# Fitting a minibinder to a Streptomyces SsgA family protein

How do you grip a helix whose exposed leucines, isoleucines and valine lie among acidic and basic residues? Nonpolar side chains favor burial, while charged ones need water or a polar partner. This site, on an SsgA family sporulation and cell division regulator from Streptomyces, presents both to a 68-residue minibinder.

Target sequence: MNACRRAGRSERMVPGCDAFDTHDEGGSDRTGDRGREADGAGGATGRRGRVTSRTMVCLVGEDGYLRVGTRFRYDSADPYAVSVVFNVDTATPNKWEFARELLAAGRQELSGTGDVQIWPSEILGSTVVFISVRSGTEVEVVAACATVIDTFLERTHQLVPPGEEKQHLDIEDIVCRLLDQSA

Starting binder: PSLDEYKQMVFDRQQEIADEGDEEALEDSYNAVRRAHAVAEKPDEIQFFQDLLDYLNILLAAVRAANQ

Modelled complex:
Amino acid sequence: MNACRRAGRSERMVPGCDAFDTHDEGGSDRTGDRGREADGAGGATGRRGRVTSRTMVCLVGEDGYLRVGTRFRYDSADPYAVSVVFNVDTATPNKWEFARELLAAGRQELSGTGDVQIWPSEILGSTVVFISVRSGTEVEVVAACATVIDTFLERTHQLVPPGEEKQHLDIEDIVCRLLDQSA
Amino acid sequence: PSLDEYKQMVFDRQQEIADEGDEEALEDSYNAVRRAHAVAEKPDEIQFFQDLLDYLNILLAAVRAANQ
């Protein structure tokens, strides 16, 4: 399924980064993340939890740019991956998963050799991060505000520092994820 | 629960997903397990993940055939 469907039309100009929402709107699981301090067994290094960031991104189209609601998520139980859901508040949401390292590398320079490519650029004096997703012959490109990407990555790094992902591979957490799937 | 008990619980749940024909959910399960398997170091955990991948491959093949 293609990553981004057009939800409507905007003018041909894309607003600067101030048109993007910040991370703390909806989707935070801080009220449900009680395991971070209750993990008194001390067996796992690092913290358990989930990071969610909701933002508007600009879908690049033939007729200009469209703003679409988007959710970035990171779960310490799957510490190498991030997920992105485009059109998150619509009838046709579209989910992509890819390496956290790919997002971090793509923030700095063109990165990715598969169906997901990520690179930075500037639009109207603001730094943006382009994310290209390919499904078969269809390619969709979105632009996200670099500040939102930076804040999201920093929160994931505070939860699971880069290079420490293996220490967060907990069989019980993975099992719980697999038992709760499709919920 | 033991690793064998966890394995059976996961098998049962993924079979339910397969019976519903939800190919995308099975693919999500497969990719999460593949990532964990790739970096696991304890022999019993490596085998645990391998058994899950083997089972999920069977389920995916069946669902993909049924969805054609």
């Amino acid at each position: 399924m293609n990553a981004c469907r057009r939800a409507g039309r905007s003018e041909r100009m894309v607003p600067g980064c101030d048109a993007f929402d910040t991370h703390d709107e909806g989707g935070s699981d801080r009220t449900g993340d009680r395991g971070r301090e209750a993990d008194g067994a001390g067996g796992a290094t690092g913290r358990r939890g989930r990071v969610t960031s909701r933002t508007m991104v600009c879908l690049v189209g033939e007729d200009g740019y469209l703003r679409v609601g988007t959710r970035f998520r990171y779960d310490s139980a799957d510490p190498y991956a991030v997920s992105v859901v485009f059109n998150v508040d619509t009838a046709t949401p579209n989910k992509w998963e890819f390496a956290r390292e790919l997002l971090a590398a793509g923030r700095q320079e063109l990165s990715g050799t598969g169906d997901v490519q990520i690179w930075p650029s500037e639009i109207l004096g603001s730094t943006v991060v382009f994310i290209s997703v390919r499904s078969g012959t269809e390619v969709e490109v979105v632009a996200a505000c670099a500040t939102v990407i930076d804040t999201f990555l920093e929160r994931t790094h505070q939860l699971v520092p880069p290079g420490e992902e293996k220490q967060h591979l907990d069989i019980e957490d993975i099992v719980c994820r697999l038992l709760d799937q499709s919920a | 629960p033991s690793l064998d008990e966890y394995k059976q619980m996961v098998f049962d749940r993924q079979q339910e997903i397969a019976d519903e024909g939800d190919e995308e959910a099975l693919e999500d399960s497969y990719n999460a397990v593949r990532r964990a398997h790739a970096v696991a170091e304890k022999p019993d955990e490596i085998q645990f993940f391998q058994d899950l991948l083997d089972y999920l491959n069977i389920l995916l093949a069946a669902v993909r055939a049924a969805n054609q």

All structures and changes in binding here are computed, not measured. Each trial is compared with the parent, the best design so far.

## 1. I17Y+E45D

Is the I17Y+E45D version expected to be a better binder than the parent?

Prediction: No, a far poorer one.

In the parent, Ile17 on helix 1 touches target Gln181, and Glu45 on helix 3 rests against target Ile171. With the first enlarged and the second shortened, the binder cannot be placed reliably. Either edit could be responsible, and neither is kept.

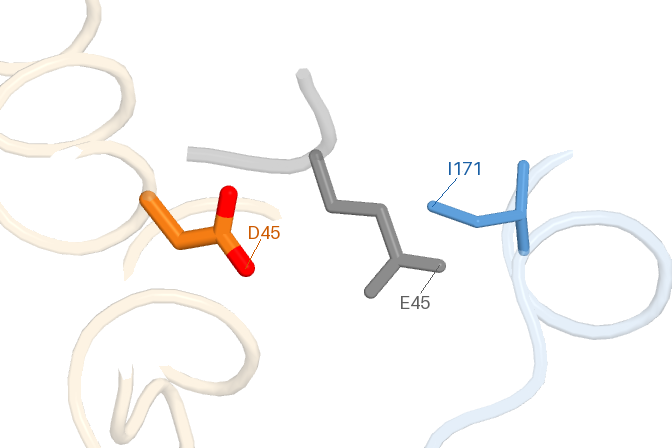
E45D near target Ile171, overlaid on the parent's pose, with the old side chain gray, the new one orange and the target blue. The close-ups each come from a single predicted structure, whose polar contacts are dashed; the discussion ignores those that don't recur across predictions.

## 2. Y6K+D28E

Is the Y6K+D28E variant predicted to bind less well than the parent?

Prediction: No, it binds better.

On helix 1, Tyr6 lies against target Ile171, Glu172 and Val175, hydrogen bonding to Glu172. Lys6 instead forms a salt bridge with that glutamate and touches target Leu179. On helix 2, the longer Glu28 reaches target Lys95 for another salt bridge, though it remains near the like-charged Glu97. Charge pairing plausibly outweighs the loss of hydrogen bonds from binder Arg13 and Gln14 to the target backbone. Neither edit can take sole credit, and both pass into the new parent.

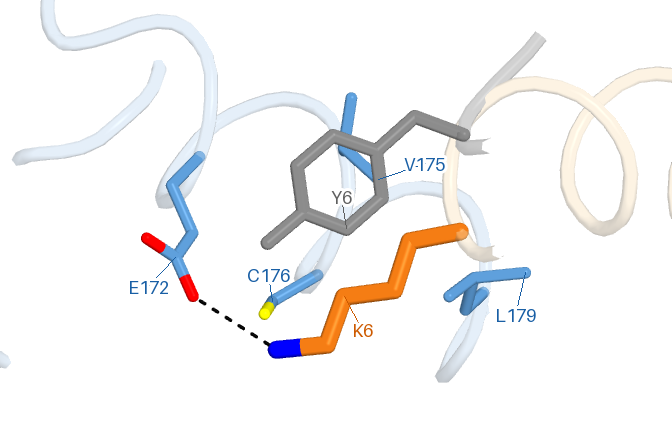
Y6K with target Glu172, Val175, Cys176 and Leu179, the earlier binder overlaid on the variant's pose.

## 3. E45Y

Up, down or flat: where does computed binding go after E45Y?

Prediction: Sharply down.

Binder Glu45 leans on target Ile171, which might seem a good partner for an aromatic ring. Yet the variant has no dependable pose, so a rigid ring may fit poorly here. The parent stays.

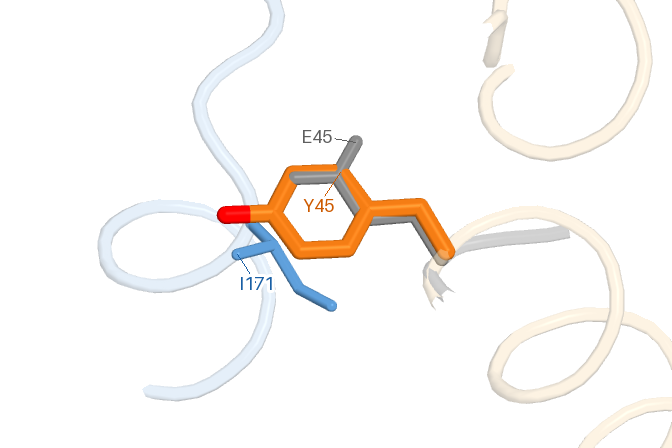
E45Y beside target Ile171, overlaid on the parent's pose.

## 4. L3F

What does L3F do to predicted affinity?

Prediction: It lowers it greatly.

Leu3, at the start of helix 1, touches target Glu172. Phe3 spreads across Ile171 and Val175 as well, but binder Lys6 loses its salt bridge to Glu172 and binder Lys7 leaves Ile171. The ring appears to gain contact at its neighbors' expense, and is dropped.

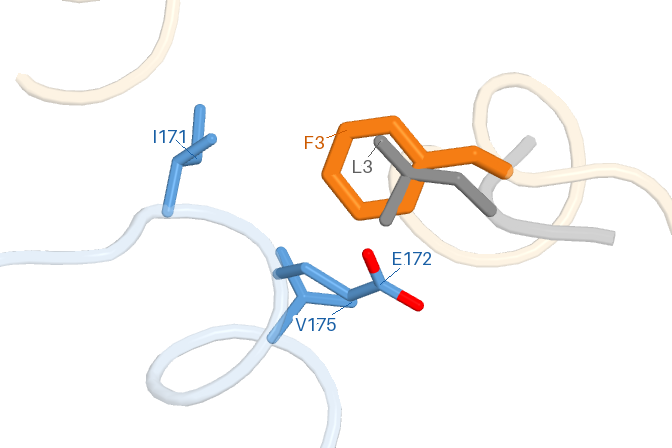
L3F with target Ile171, Glu172 and Val175.

## 5. E45K

Does E45K give a better predicted binder than the parent?

Prediction: Yes, it is the better binder.

Lys45 keeps the glutamate's contact with target Ile171, adds packing and a salt bridge with target Asp170, and hydrogen bonds to the backbone of target Leu169. Binder Gln14 also regains its bond to the backbone of target Leu178. Lysine probably suits this spot because its hydrocarbon stem can lie on a nonpolar surface while its tip reaches an acid. E45K joins the parent.

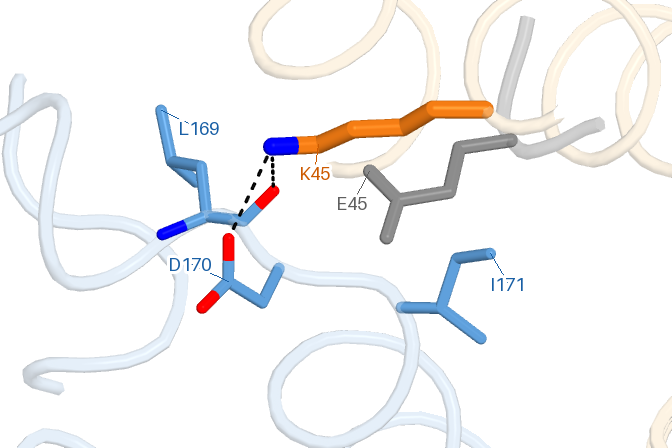
E45K with target Leu169, Asp170 and Ile171.

## 6. K6R+N31S

Is the K6R+N31S variant expected to bind less well than the parent?

Prediction: Yes, much less well.

Here Arg6 touches target Val175 and Leu179 but lacks the lysine's salt bridge to Glu172. On helix 2, Asn31 only grazes target Glu97, and Ser31 has no lasting contact. The missing bridge may matter, but this pair alone cannot tell us which edit causes the loss. Both are discarded.

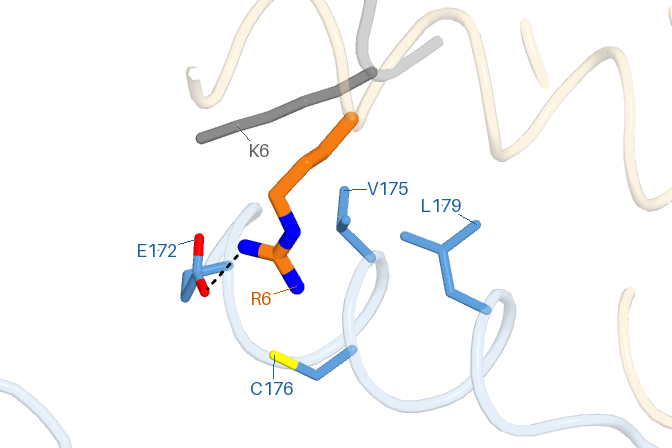
K6R with target Glu172, Val175, Cys176 and Leu179.

## 7. A36M

Is modelled binding up, down or flat after A36M?

Prediction: Down, by a lot.

Ala36 on helix 2 nestles against target Leu169 and Ile174. Methionine is also nonpolar, but in this parent the longer side chain leaves no trustworthy pose, and so no new contacts to explain the drop. The parent is unchanged.

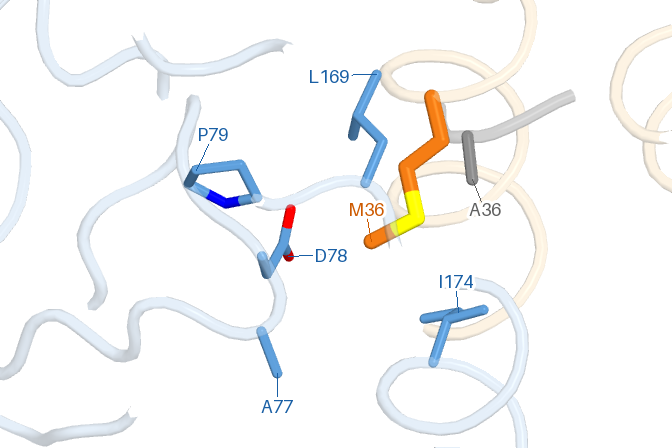
A36M with target Ala77, Asp78, Pro79, Leu169 and Ile174.

## 8. A38Q

How does A38Q affect computed affinity?

Prediction: It lowers it.

Neither Ala38 nor Gln38, on helix 2, holds a contact with the target. Elsewhere, binder Glu24 and Glu28 stop packing against target Lys95, and binder Arg35 comes near the like-charged target Arg177. The effect may therefore be indirect. Alanine stays.

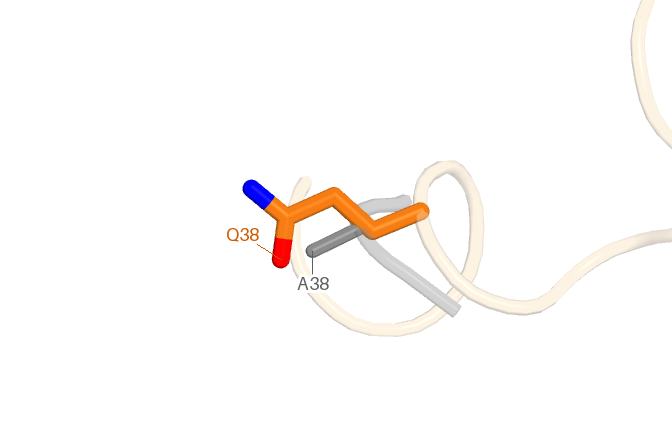
A38Q, with no target residue near enough to draw.

## 9. A32F

Is the A32F version predicted to outdo the parent?

Prediction: No, they are on par.

Ala32 on helix 2 touches target Asp78 and Arg177, and Phe32 extends to Ala77, Ile174 and Leu178 too. However, helix 1 trades some contacts, binder Gln14 loses its hydrogen bond to the target backbone, and binder Arg35 nears target Arg177. Gains and losses may cancel, and the parent stands.

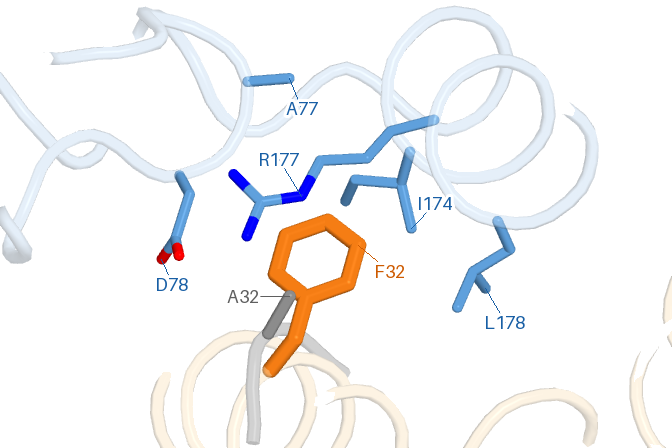
A32F with target Ala77, Asp78, Ile174, Arg177 and Leu178.

## 10. V10L+E28F

Does V10L+E28F leave modelled binding weaker than the parent's?

Prediction: Yes, far weaker.

Val10 on helix 1 sits among target Val175, Leu178 and Leu179, while binder Glu28 pairs with target Lys95. Leucine changes the shape of the first contact, and phenylalanine removes the charge from the second. Either could explain why no reliable pose emerges. Neither is adopted.

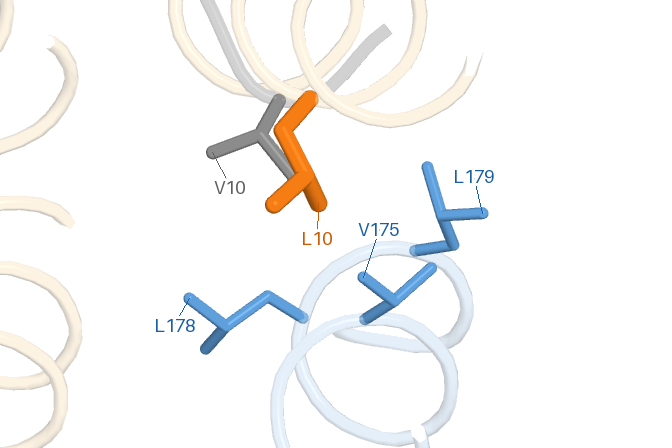
V10L with target Val175, Leu178 and Leu179.

## 11. F48M+F49I

Up, down or flat: what is expected of binding after F48M+F49I?

Prediction: Steeply down.

Both helix 3 rings cover target Ile171, with Phe48 also meeting Val175 and Phe49 meeting Ile174. With smaller nonpolar replacements, the binder's placement becomes uncertain. Size and shape seem to matter in at least one of these positions, and both rings remain.

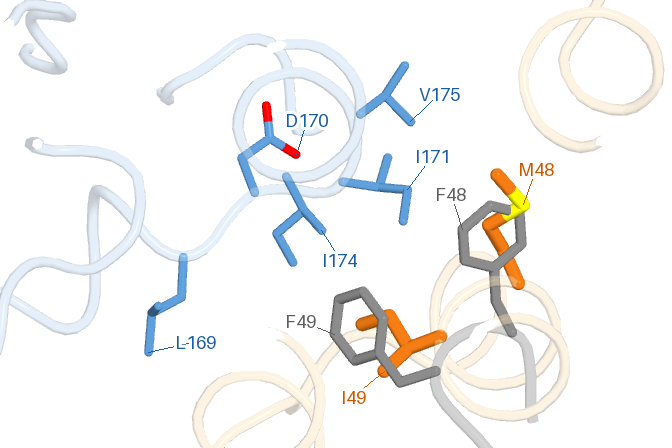
F48M+F49I with target Leu169, Asp170, Ile171, Ile174 and Val175.

## 12. K6R

What does K6R alone do to predicted affinity?

Prediction: Nothing meaningful; it holds steady.

Like Lys6, Arg6 forms a salt bridge with target Glu172 and touches Val175, so either positive side chain seems to serve. The loss in trial 6 thus points to N31S or to the combination. The parent keeps lysine.

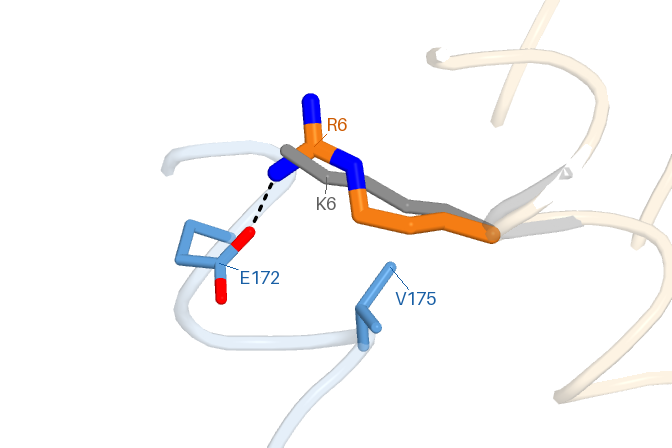
K6R with target Glu172 and Val175.

## 13. E24D

Is the E24D version a better binder than the parent, as modelled?

Prediction: No, they are about equal.

Binder Glu24 brushes target Lys95, and the shorter Asp24 loses that contact. It appears dispensable, perhaps because binder Glu28 already pairs with the same lysine. The edit is not carried forward.

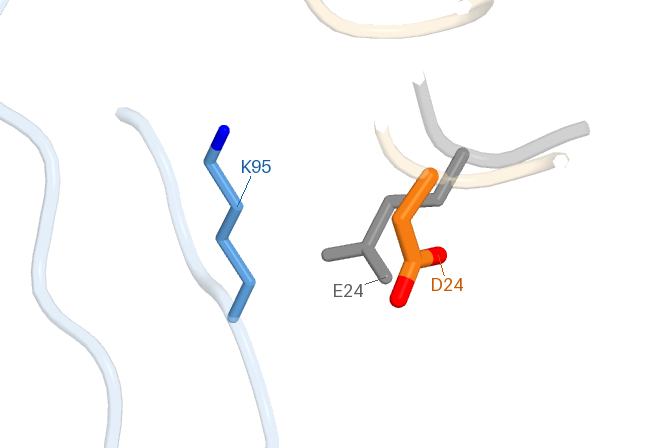
E24D with target Lys95.

## 14. S29Q

Is the S29Q variant predicted to bind less well than the parent?

Prediction: Yes, less well.

Ser29 on helix 2 touches target Leu178 and hydrogen bonds to target Gln181. Gln29 bonds to the Leu178 backbone instead, while binder Gln14 loses its hold on both target residues. The longer side chain seems to displace a useful neighbor, and serine stays.

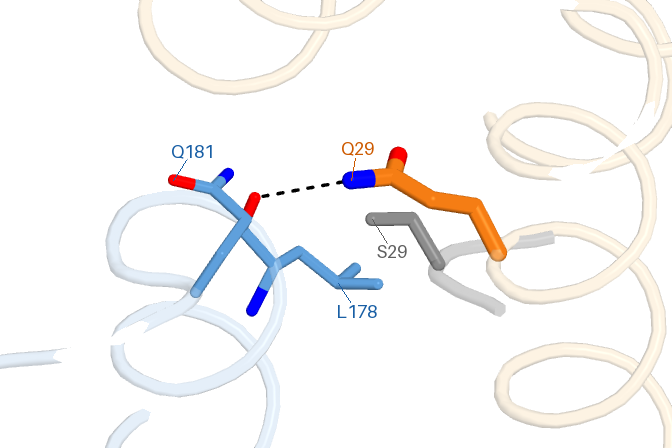
S29Q with target Leu178 and Gln181.

## 15. A25M+F49L

Does computed binding go up, go down or stay flat after A25M+F49L?

Prediction: Far down.

On helix 2, the backbone of Ala25 hydrogen bonds to target Gln181, which Met25 merely touches. On helix 3, Leu49 keeps the phenylalanine's contact with target Ile174 but loses Ile171. Either loss could contribute, and both edits are set aside.

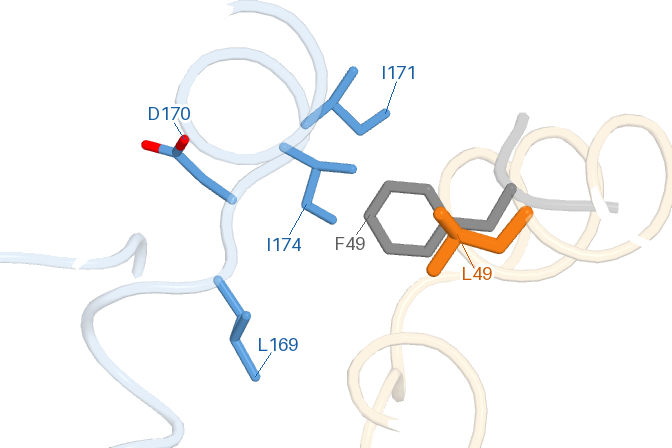
F49L with target Leu169, Asp170, Ile171 and Ile174.

## 16. L3R+V10S

What happens to expected affinity with L3R+V10S?

Prediction: It falls heavily.

Binder Leu3 covers target Ile171, and binder Val10 covers Val175, Leu178 and Leu179. The variant finds no convincing pose, plausibly because charged and polar groups are poor partners for this oily surface. The edits' separate effects are unknown, and the parent stays.

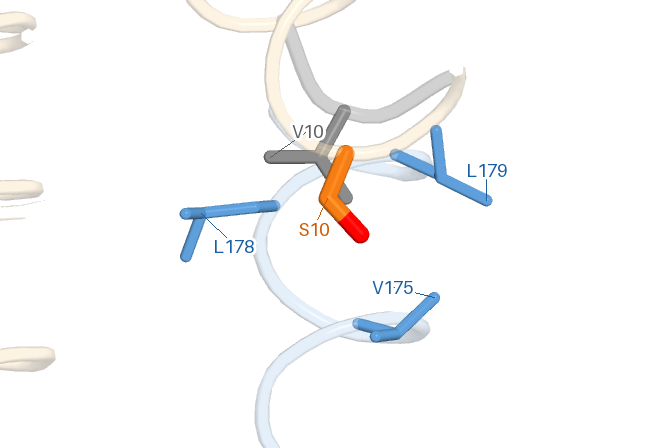
V10S with target Val175, Leu178 and Leu179, overlaid on the parent's pose.

## 17. A32F+A36M

Is the A32F+A36M version expected to be a better binder than the parent?

Prediction: Yes, it is better.

Phe32 keeps the alanine's contacts with target Asp78 and Arg177 and adds Ile174 and Leu178. One turn along helix 2, Met36 meets target Leu169 and Ile174, as Ala36 does. Separately, A32F is predicted to be neutral and A36M very harmful, so the gain belongs to the pair. Perhaps the ring seats the helix in a way that accommodates methionine, though the contacts do not establish this. Both edits are kept.

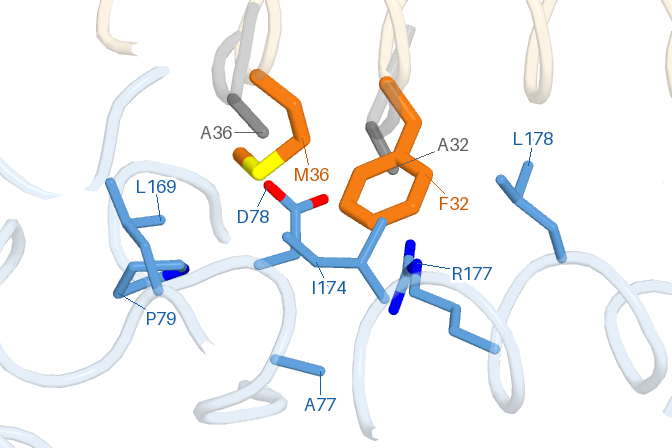
A32F+A36M with target Asp78, Leu169, Ile174, Arg177 and Leu178.

## 18. V10M+E41D

Is the V10M+E41D variant modelled as binding less well than the parent?

Prediction: Yes, less well.

Met10 touches target Val175, Leu178 and Leu179, as valine does, and Asp41 in a binder loop preserves the glutamate's salt bridge to target Lys166. Other helix 1 contacts shift, with Leu3 and Lys7 leaving target Ile171, but no clear cause stands out. Neither edit is kept.

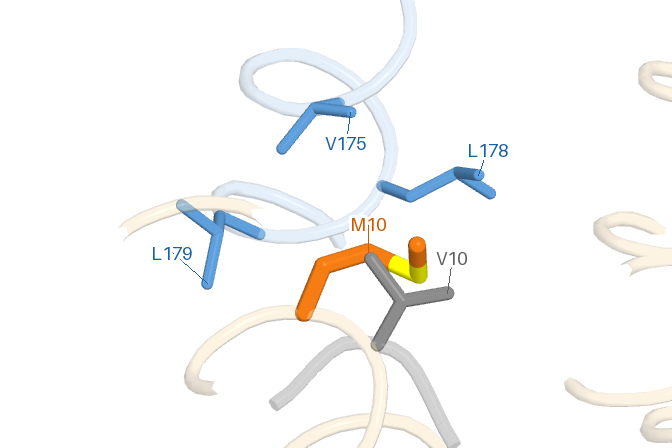
V10M with target Val175, Leu178 and Leu179.

## What this target wants from a binder

The best design comes from trial 17 and carries Y6K+D28E+A32F+A36M+E45K. It is predicted to bind far better than the start, with a confidently modelled interface.

Final binder: PSLDEKKQMVFDRQQEIADEGDEEALEESYNFVRRMHAVAEKPDKIQFFQDLLDYLNILLAAVRAANQ

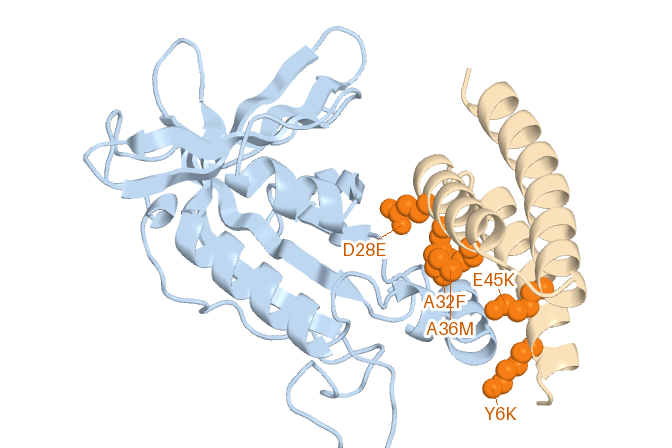
The final complex, with the target pale blue, the binder pale orange and side chains that differ from the start as orange spheres.

The predictions favor a well-fitted nonpolar cover for target Leu169, Ile171, Ile174, Val175, Leu178 and Leu179. The binder supplies aliphatic Leu3 and Val10, aromatic Phe48 and Phe49, and Phe32 together with Met36.

Around that patch, they favor complementary charges: lysine or arginine at binder position 6 for target Glu172, and glutamate at 28 for target Lys95, although the gains at these positions are not separated. Lysine at 45 improves predicted binding when introduced, pairing with target Asp170, but that contact is not evident in the final model. Binder Arg35 and Glu41 retain their salt bridges, and the small Ser29 and the Ala25 backbone hydrogen bond to target Gln181.

The predictions argue against phenylalanine at 3, tyrosine at 45, glutamine at 29 or 38, and Met36 without Phe32. Paired edits also caution against making positions 3 and 10 polar, enlarging Val10 or replacing the helix 3 rings. Above all, they favor side chains that suit both the target and their neighbors on the binder.